# Editing a minibinder against a bacterial NUDIX hydrolase

Target, a bacterial NUDIX hydrolase: MHDYPYHIVAVMGVVTNSEGRILLVKTERRGWEPLGGQVEAGENLIEALQREILEESGCTVTVDKLVGVYSNPAPPPKLIFAFSCSHAAGEPQPSHETSDAGWFTPEEALQMVVHQPQHVRLRDVLSHNESIIYRSYTTNPYQVLYEKRF

Starting minibinder: SLLKEMARAFLRFAEEYLESGAFANASAEKVLSRIMRRVAKAFIGPFGESDDPELEREYSKFKKAYHALKEELRNSGLSPEEAAIEAARRLAE

All structures and changes in binding described here are computed, and none has been confirmed by measurement.

## 1. L2M/R37L

How does predicted binding shift, if at all, with L2M/R37L?

Result: It doesn't shift appreciably, so the starting design remains the incumbent, the best so far. In the binder's first helix, M2 only grazes target R29, as L2 does. In the second helix, R37 rests against target E40, and leucine keeps that contact while adding target Q38. Binder R38 loses its salt bridge to target E97, so gains and losses may cancel.

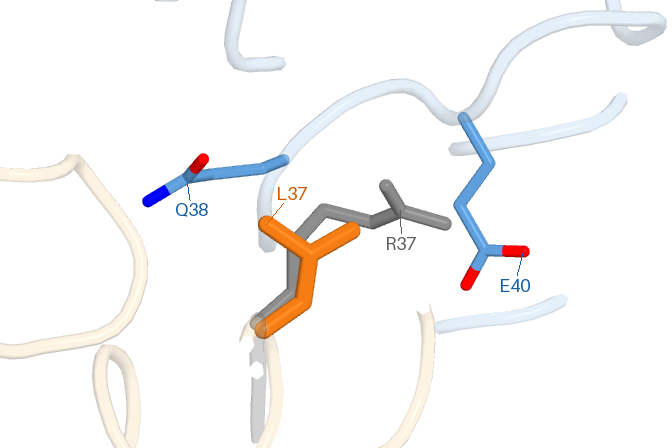
R37L beside target Q38 and E40, with the old side chain in gray, the new one in orange and target residues in blue. Throughout, dashed lines are the polar contacts of just the one model drawn; the description keeps to bonds found in a majority of the models.

## 2. E71H

Can E71H be regarded as beneficial for engaging the target?

Result: No, it is predicted to be inconsequential, and the incumbent stays. Neither glutamate nor histidine at this position in the binder's third helix makes a lasting target contact, which probably explains why removing the charge matters so little.

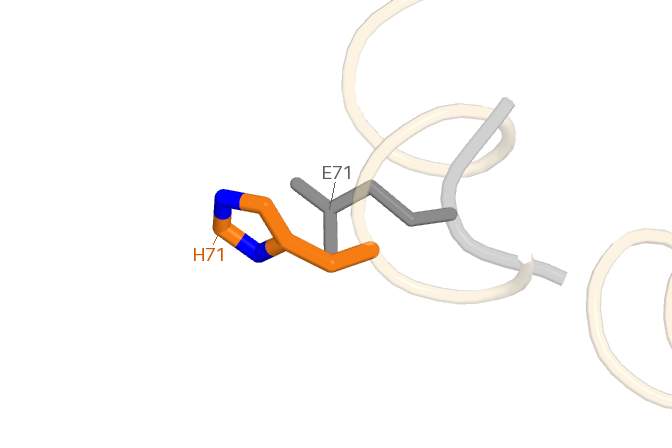
E71H, with no target residue close enough to be drawn.

## 3. K30R

Good or bad for binding: K30R?

Result: Neither, in the prediction, and the edit is dropped. This second-helix position stays positively charged, and neither side chain finds a consistent partner on the target.

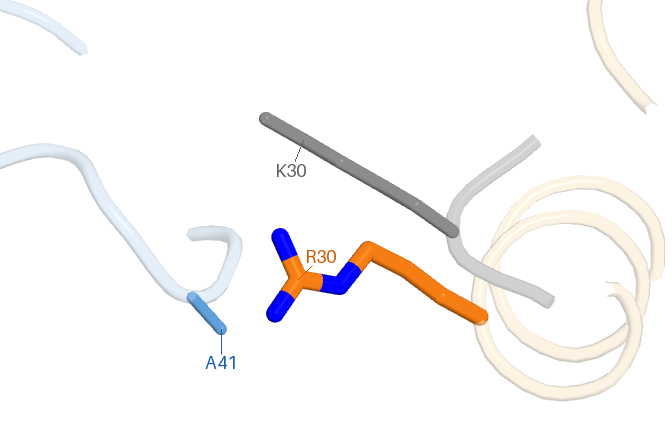
K30R shown with target A41.

## 4. E56F

Does binding get worse or better with E56F?

Result: Most likely neither, as modelled, so the incumbent holds. Binder E56, in the third helix, only brushes target P75 and P76, whereas phenylalanine settles against P76. Aromatic rings pair well with proline, but other contacts shift too. Binder R38 gains contact with target E97, and binder E49 a backbone hydrogen bond with target H115. Meanwhile binder F47, E49 and P53 lose their packing with target V11, K78 and N140, respectively.

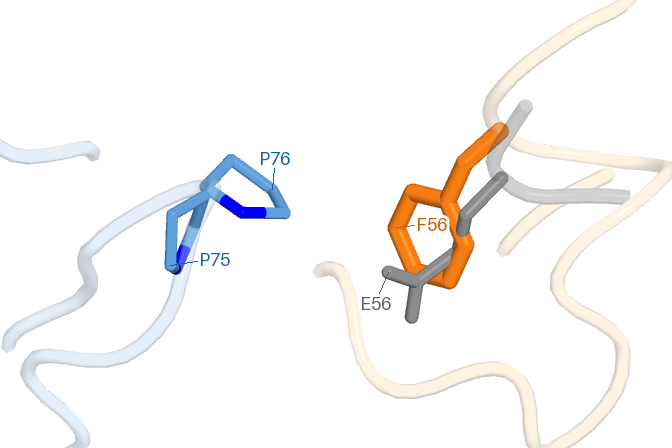
E56F beside target P75 and P76.

## 5. P46V/F47L

If P46V/F47L went into the binder, would the complex be more or less stable?

Result: About equally stable, by computation, and neither edit is kept. Both lie in the loop between the binder's second and third helices. V46 retains proline's contact with target E33 and adds a backbone hydrogen bond to it. L47, like F47, lies against target M12, G36, I80 and Q118, but trades V11 for A10, G37 and a backbone hydrogen bond with Q38. Hydrogen bonds to target R30 also rearrange. The aromatic ring seems dispensable, at least alongside V46.

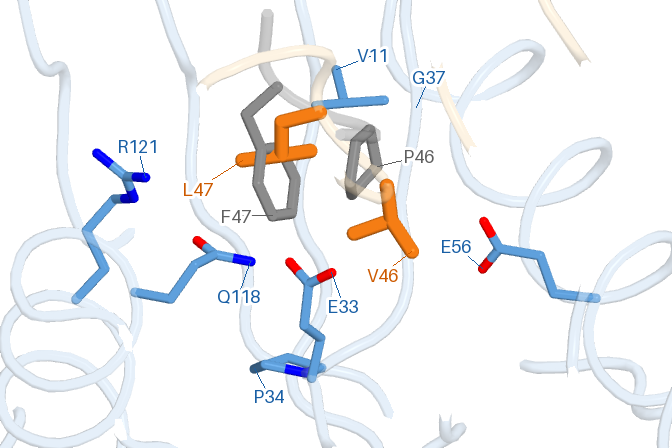
P46V/F47L among target V11, E33, G37, Q118 and R121.

## 6. E49Q

How does E49Q change binding to the target?

Result: It erodes predicted binding, and the incumbent stays. In the binder's loop, E49 forms a salt bridge with target R121, hydrogen-bonds to Y137 and nestles against K78, H115 and P117. Glutamine has nearly the same shape but no charge. It keeps target K78 and Y137, yet loses the salt bridge and the contacts with H115 and P117.

New contacts from binder P46 to target R30, and from binder G48 to target K78, do not make up the difference. The likely lesson is that this basic part of the target needs a negative charge.

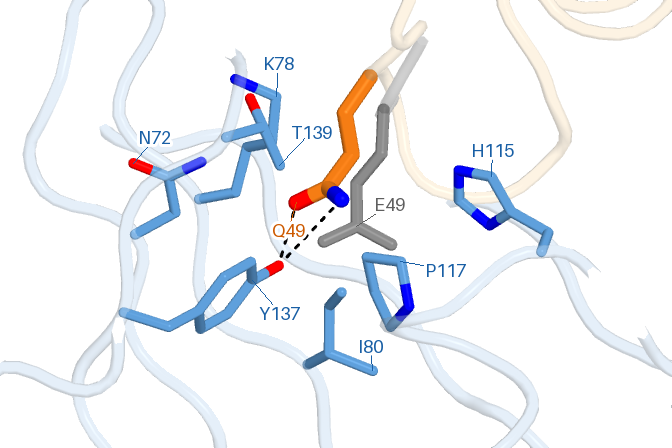
E49Q surrounded by target K78, H115, P117 and Y137.

## 7. P53A

Which way does binding shift, if at all, with P53A?

Result: It is predicted to shift upward, and this candidate becomes the incumbent. P53, near the start of the binder's third helix, leans on target N140, while alanine has no persistent contact in this model. The contacts therefore do not explain the gain. One possibility is that removing proline's rigid ring lets the helix and preceding loop settle more favorably.

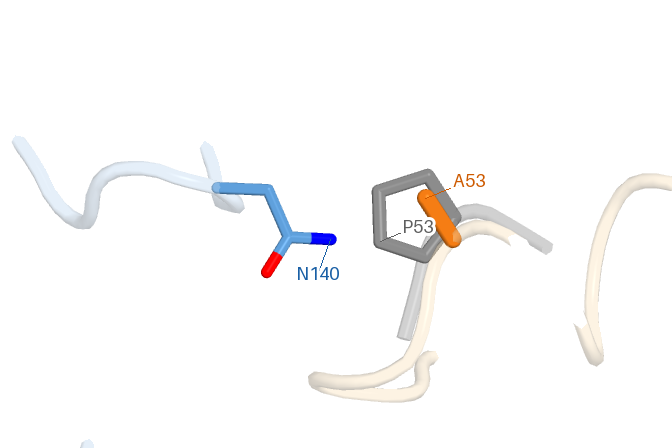
P53A next to target N140.

## 8. F47D/K63L

Is F47D/K63L beneficial for engaging the target?

Result: Yes, the predicted benefit is large, and both edits join P53A in the new incumbent. In the binder's loop, aspartate gives up phenylalanine's contacts with target V11, M12, G36 and Q118, keeps I80, and forms salt bridges with target R30 and R121. A site that accommodates a hydrophobic ring thus also offers partners for an acid. In the third helix, K63 has no regular partner, whereas leucine lays a nonpolar surface against target P76.

Other contacts move as well. Binder K30 gains a salt bridge to target E40, and binder S33 meets E40 and hydrogen-bonds to the backbone of target A41. Binder E5 loses its salt bridge to target R29, and binder K41 loses its hydrogen bond to target G36 and its packing against target E56. Both edits make chemical sense, but since they arrive together, neither can be given the credit alone.

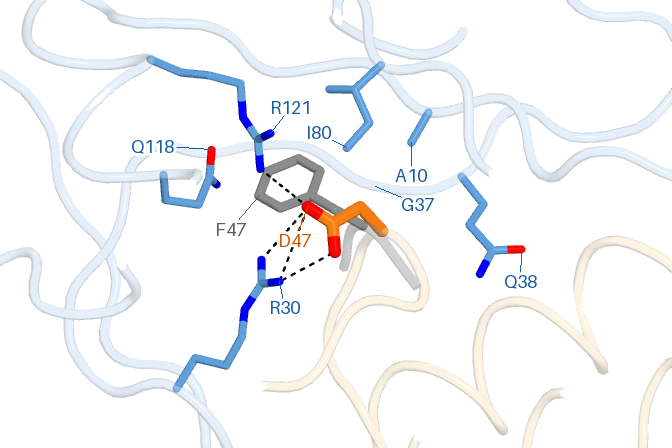
F47D with nearby target residues, including R30, I80 and R121.

## 9. E71R

Is E71R good or bad for binding?

Result: Neither good nor bad, as computed, so it is not adopted. In the incumbent, binder E71 touches target H2. Arginine instead reaches target D3 and forms a salt bridge. The charges match, but a pair at the target's probably mobile N-terminus may be worth little.

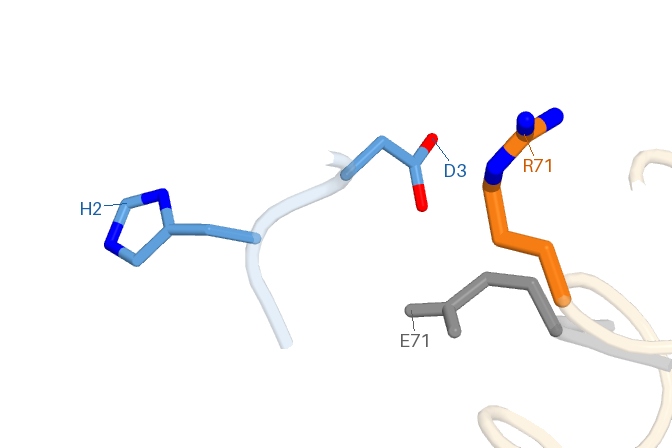
E71R near target H2 and D3.

## 10. N75D

With N75D, does binding get worse or better?

Result: Most likely neither, the model suggests, and the incumbent stands. Position 75 lies late in the binder's third helix, where neither asparagine nor aspartate holds a target contact. The added charge has no evident partner.

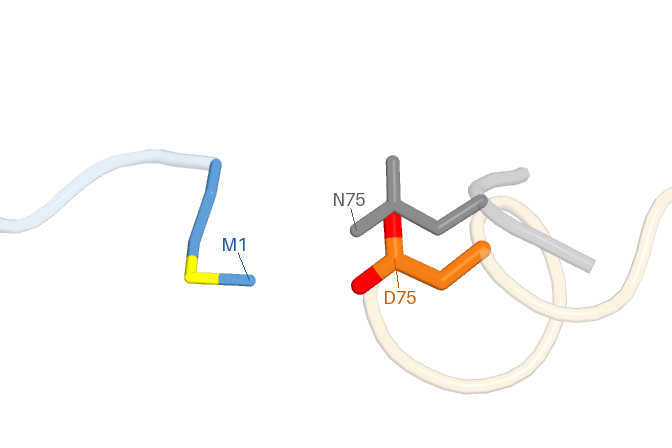
N75D shown with target M1.

## 11. K30R/A42E

Would K30R/A42E make the complex more or less stable?

Result: It is predicted to be about equally stable, and both edits are set aside. Binder K30 now has salt bridges with target E40 and E43. Arginine preserves them and fits more closely against E43. Farther along the second helix, position 42 hydrogen-bonds to target R29 through the backbone, which either alanine or glutamate can do. The new acid forms no salt bridge there.

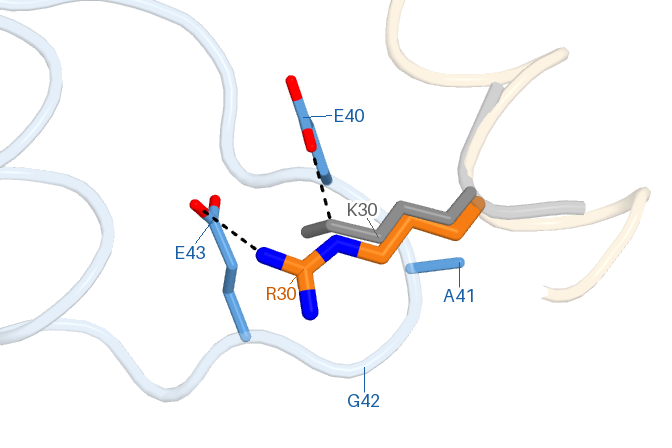
K30R beside target E40, A41, G42 and E43.

## 12. A42E/E56S

How does A42E/E56S change binding?

Result: It leaves predicted binding about as is, and the incumbent stays. Binder E42 again just preserves the backbone bond with target R29. Binder E56 now forms a salt bridge with target K78 and hydrogen bonds with T139 and N140, and the shorter serine keeps only the bond to N140. The lost contacts may add little, though this pair cannot exclude compensation by A42E.

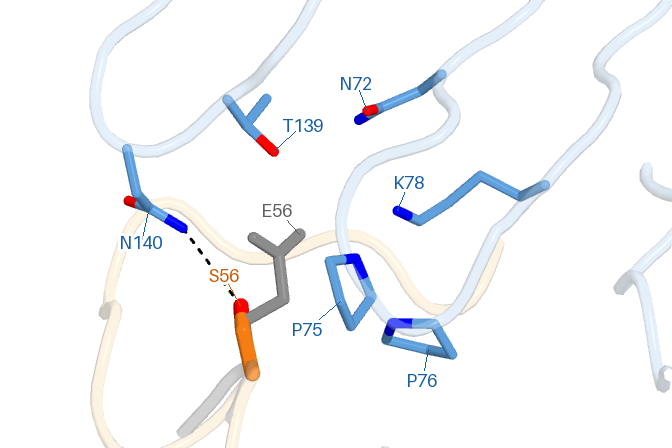
E56S near target K78, T139 and N140.

## 13. I44V/E56S

Does binding shift with I44V/E56S, and if so, how?

Result: The prediction shows no real shift, so neither edit is carried forward. At the end of the binder's second helix, isoleucine and the smaller valine both merely skim target R29 and R30. Binder S56 again holds only target N140, and binder P46 loses contact with target R30. These losses appear tolerable.

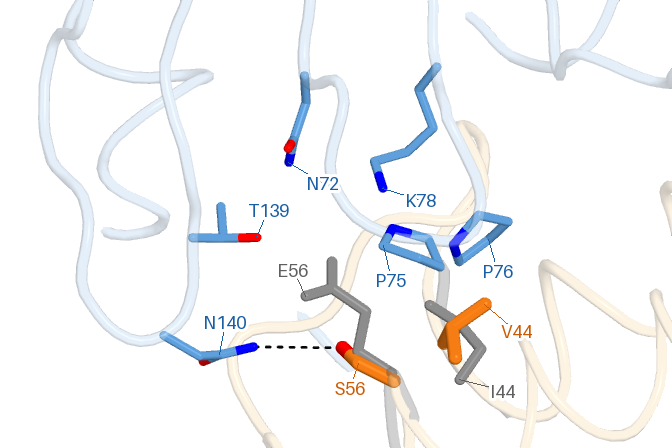
E56S from the I44V/E56S candidate, with target K78, T139 and N140.

## 14. K30R

Can K30R on its own be regarded as beneficial in the present incumbent?

Result: No, it is computed to be inconsequential, and lysine stays. Arginine again keeps the salt bridges to target E40 and E43 and adds packing against E43, while binder E71 loses touch with target H2. Either basic side chain seems to suit this acidic loop.

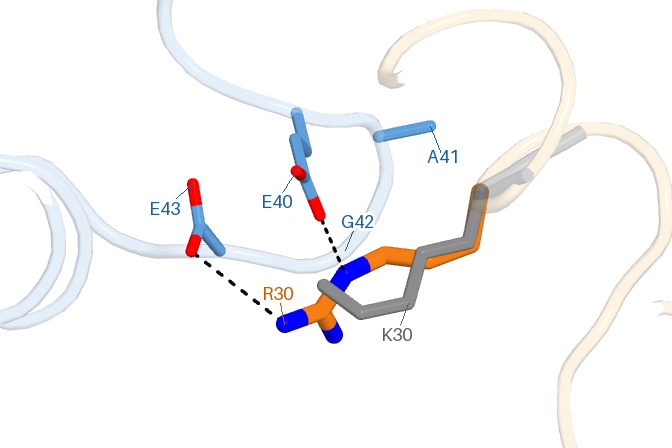
K30R facing target E40 and E43.

## 15. E56S

Good or bad for binding: E56S alone?

Result: Neither, by prediction, and the incumbent is unchanged. Serine keeps the hydrogen bond to target N140 and gives up K78 and T139, this time with no second edit to mask a cost. Compare E49Q, where losing a salt bridge accompanies weaker predicted binding: similar-looking contacts need not matter equally.

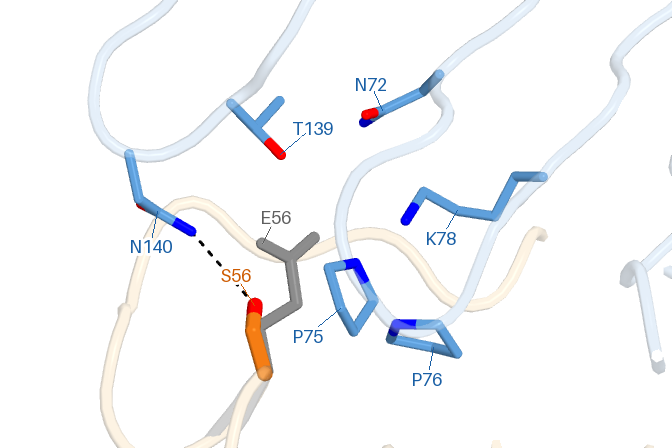
E56S with target N72, P75, P76, K78, T139 and N140.

## 16. S60A/N75D

Does S60A/N75D make binding worse or better?

Result: Most likely neither, as modelled, and the incumbent remains. In the binder's third helix, alanine sits against target P75 and P76 just as serine does, suggesting that the hydroxyl is unnecessary. Binder position 75 stays unengaged with either side chain.

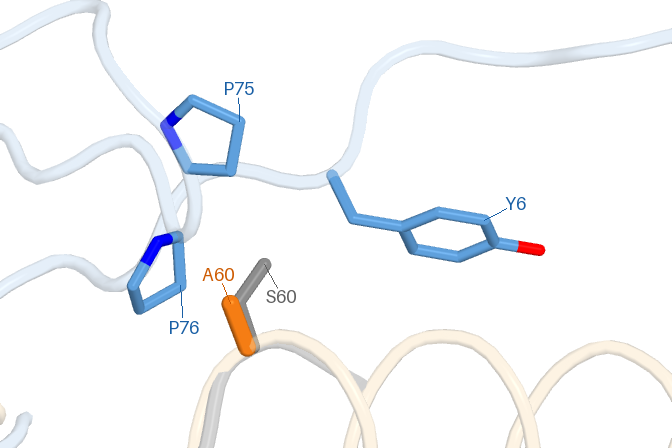
S60A beside target Y6, P75 and P76.

## What the target wants from a binder

The best design is candidate 8, carrying F47D/P53A/K63L. Its interface is confidently modelled, and it is predicted to bind far better than the starting design.

Final sequence: SLLKEMARAFLRFAEEYLESGAFANASAEKVLSRIMRRVAKAFIGPDGESDDAELEREYSKFLKAYHALKEELRNSGLSPEEAAIEAARRLAE

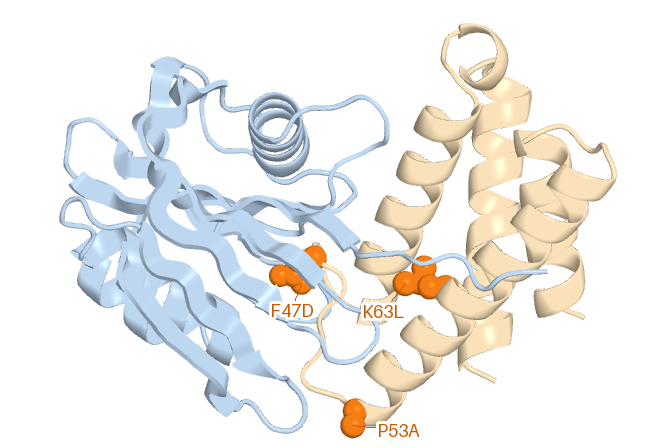
The final complex, with the target in pale blue, the binder in pale orange and the side chains that differ from the start as orange spheres.

The predictions favor an acidic binder loop. Binder D47 pairs with target R30 and R121, while binder E49 engages target R121, N72, H115 and Y137. The case for charge is clearest at 49, where it was removed by a single edit.

The binder's second helix supplies the opposite charge. Its K30, R34 and R37 meet target E40 and other nearby glutamates, and its K41 bridges target E52, E56 and E97. Lysine or arginine serves at 30. Positions 34 and 41 were never edited, so their importance is inferred from the structure.

Along the binder's third helix, the predictions favor alanine over proline at 53 and, together with D47, leucine at 63. Binder Y59, L63 and a small residue at 60 cover target P76, while binder H67 rests on target Y4 and Y6.

The predictions argue against neutralizing binder E49 or restoring proline at 53. They also offer little reward for the substitutions tried at binder positions 42, 44, 56, 71 and 75, even when an edit adds a plausible salt bridge.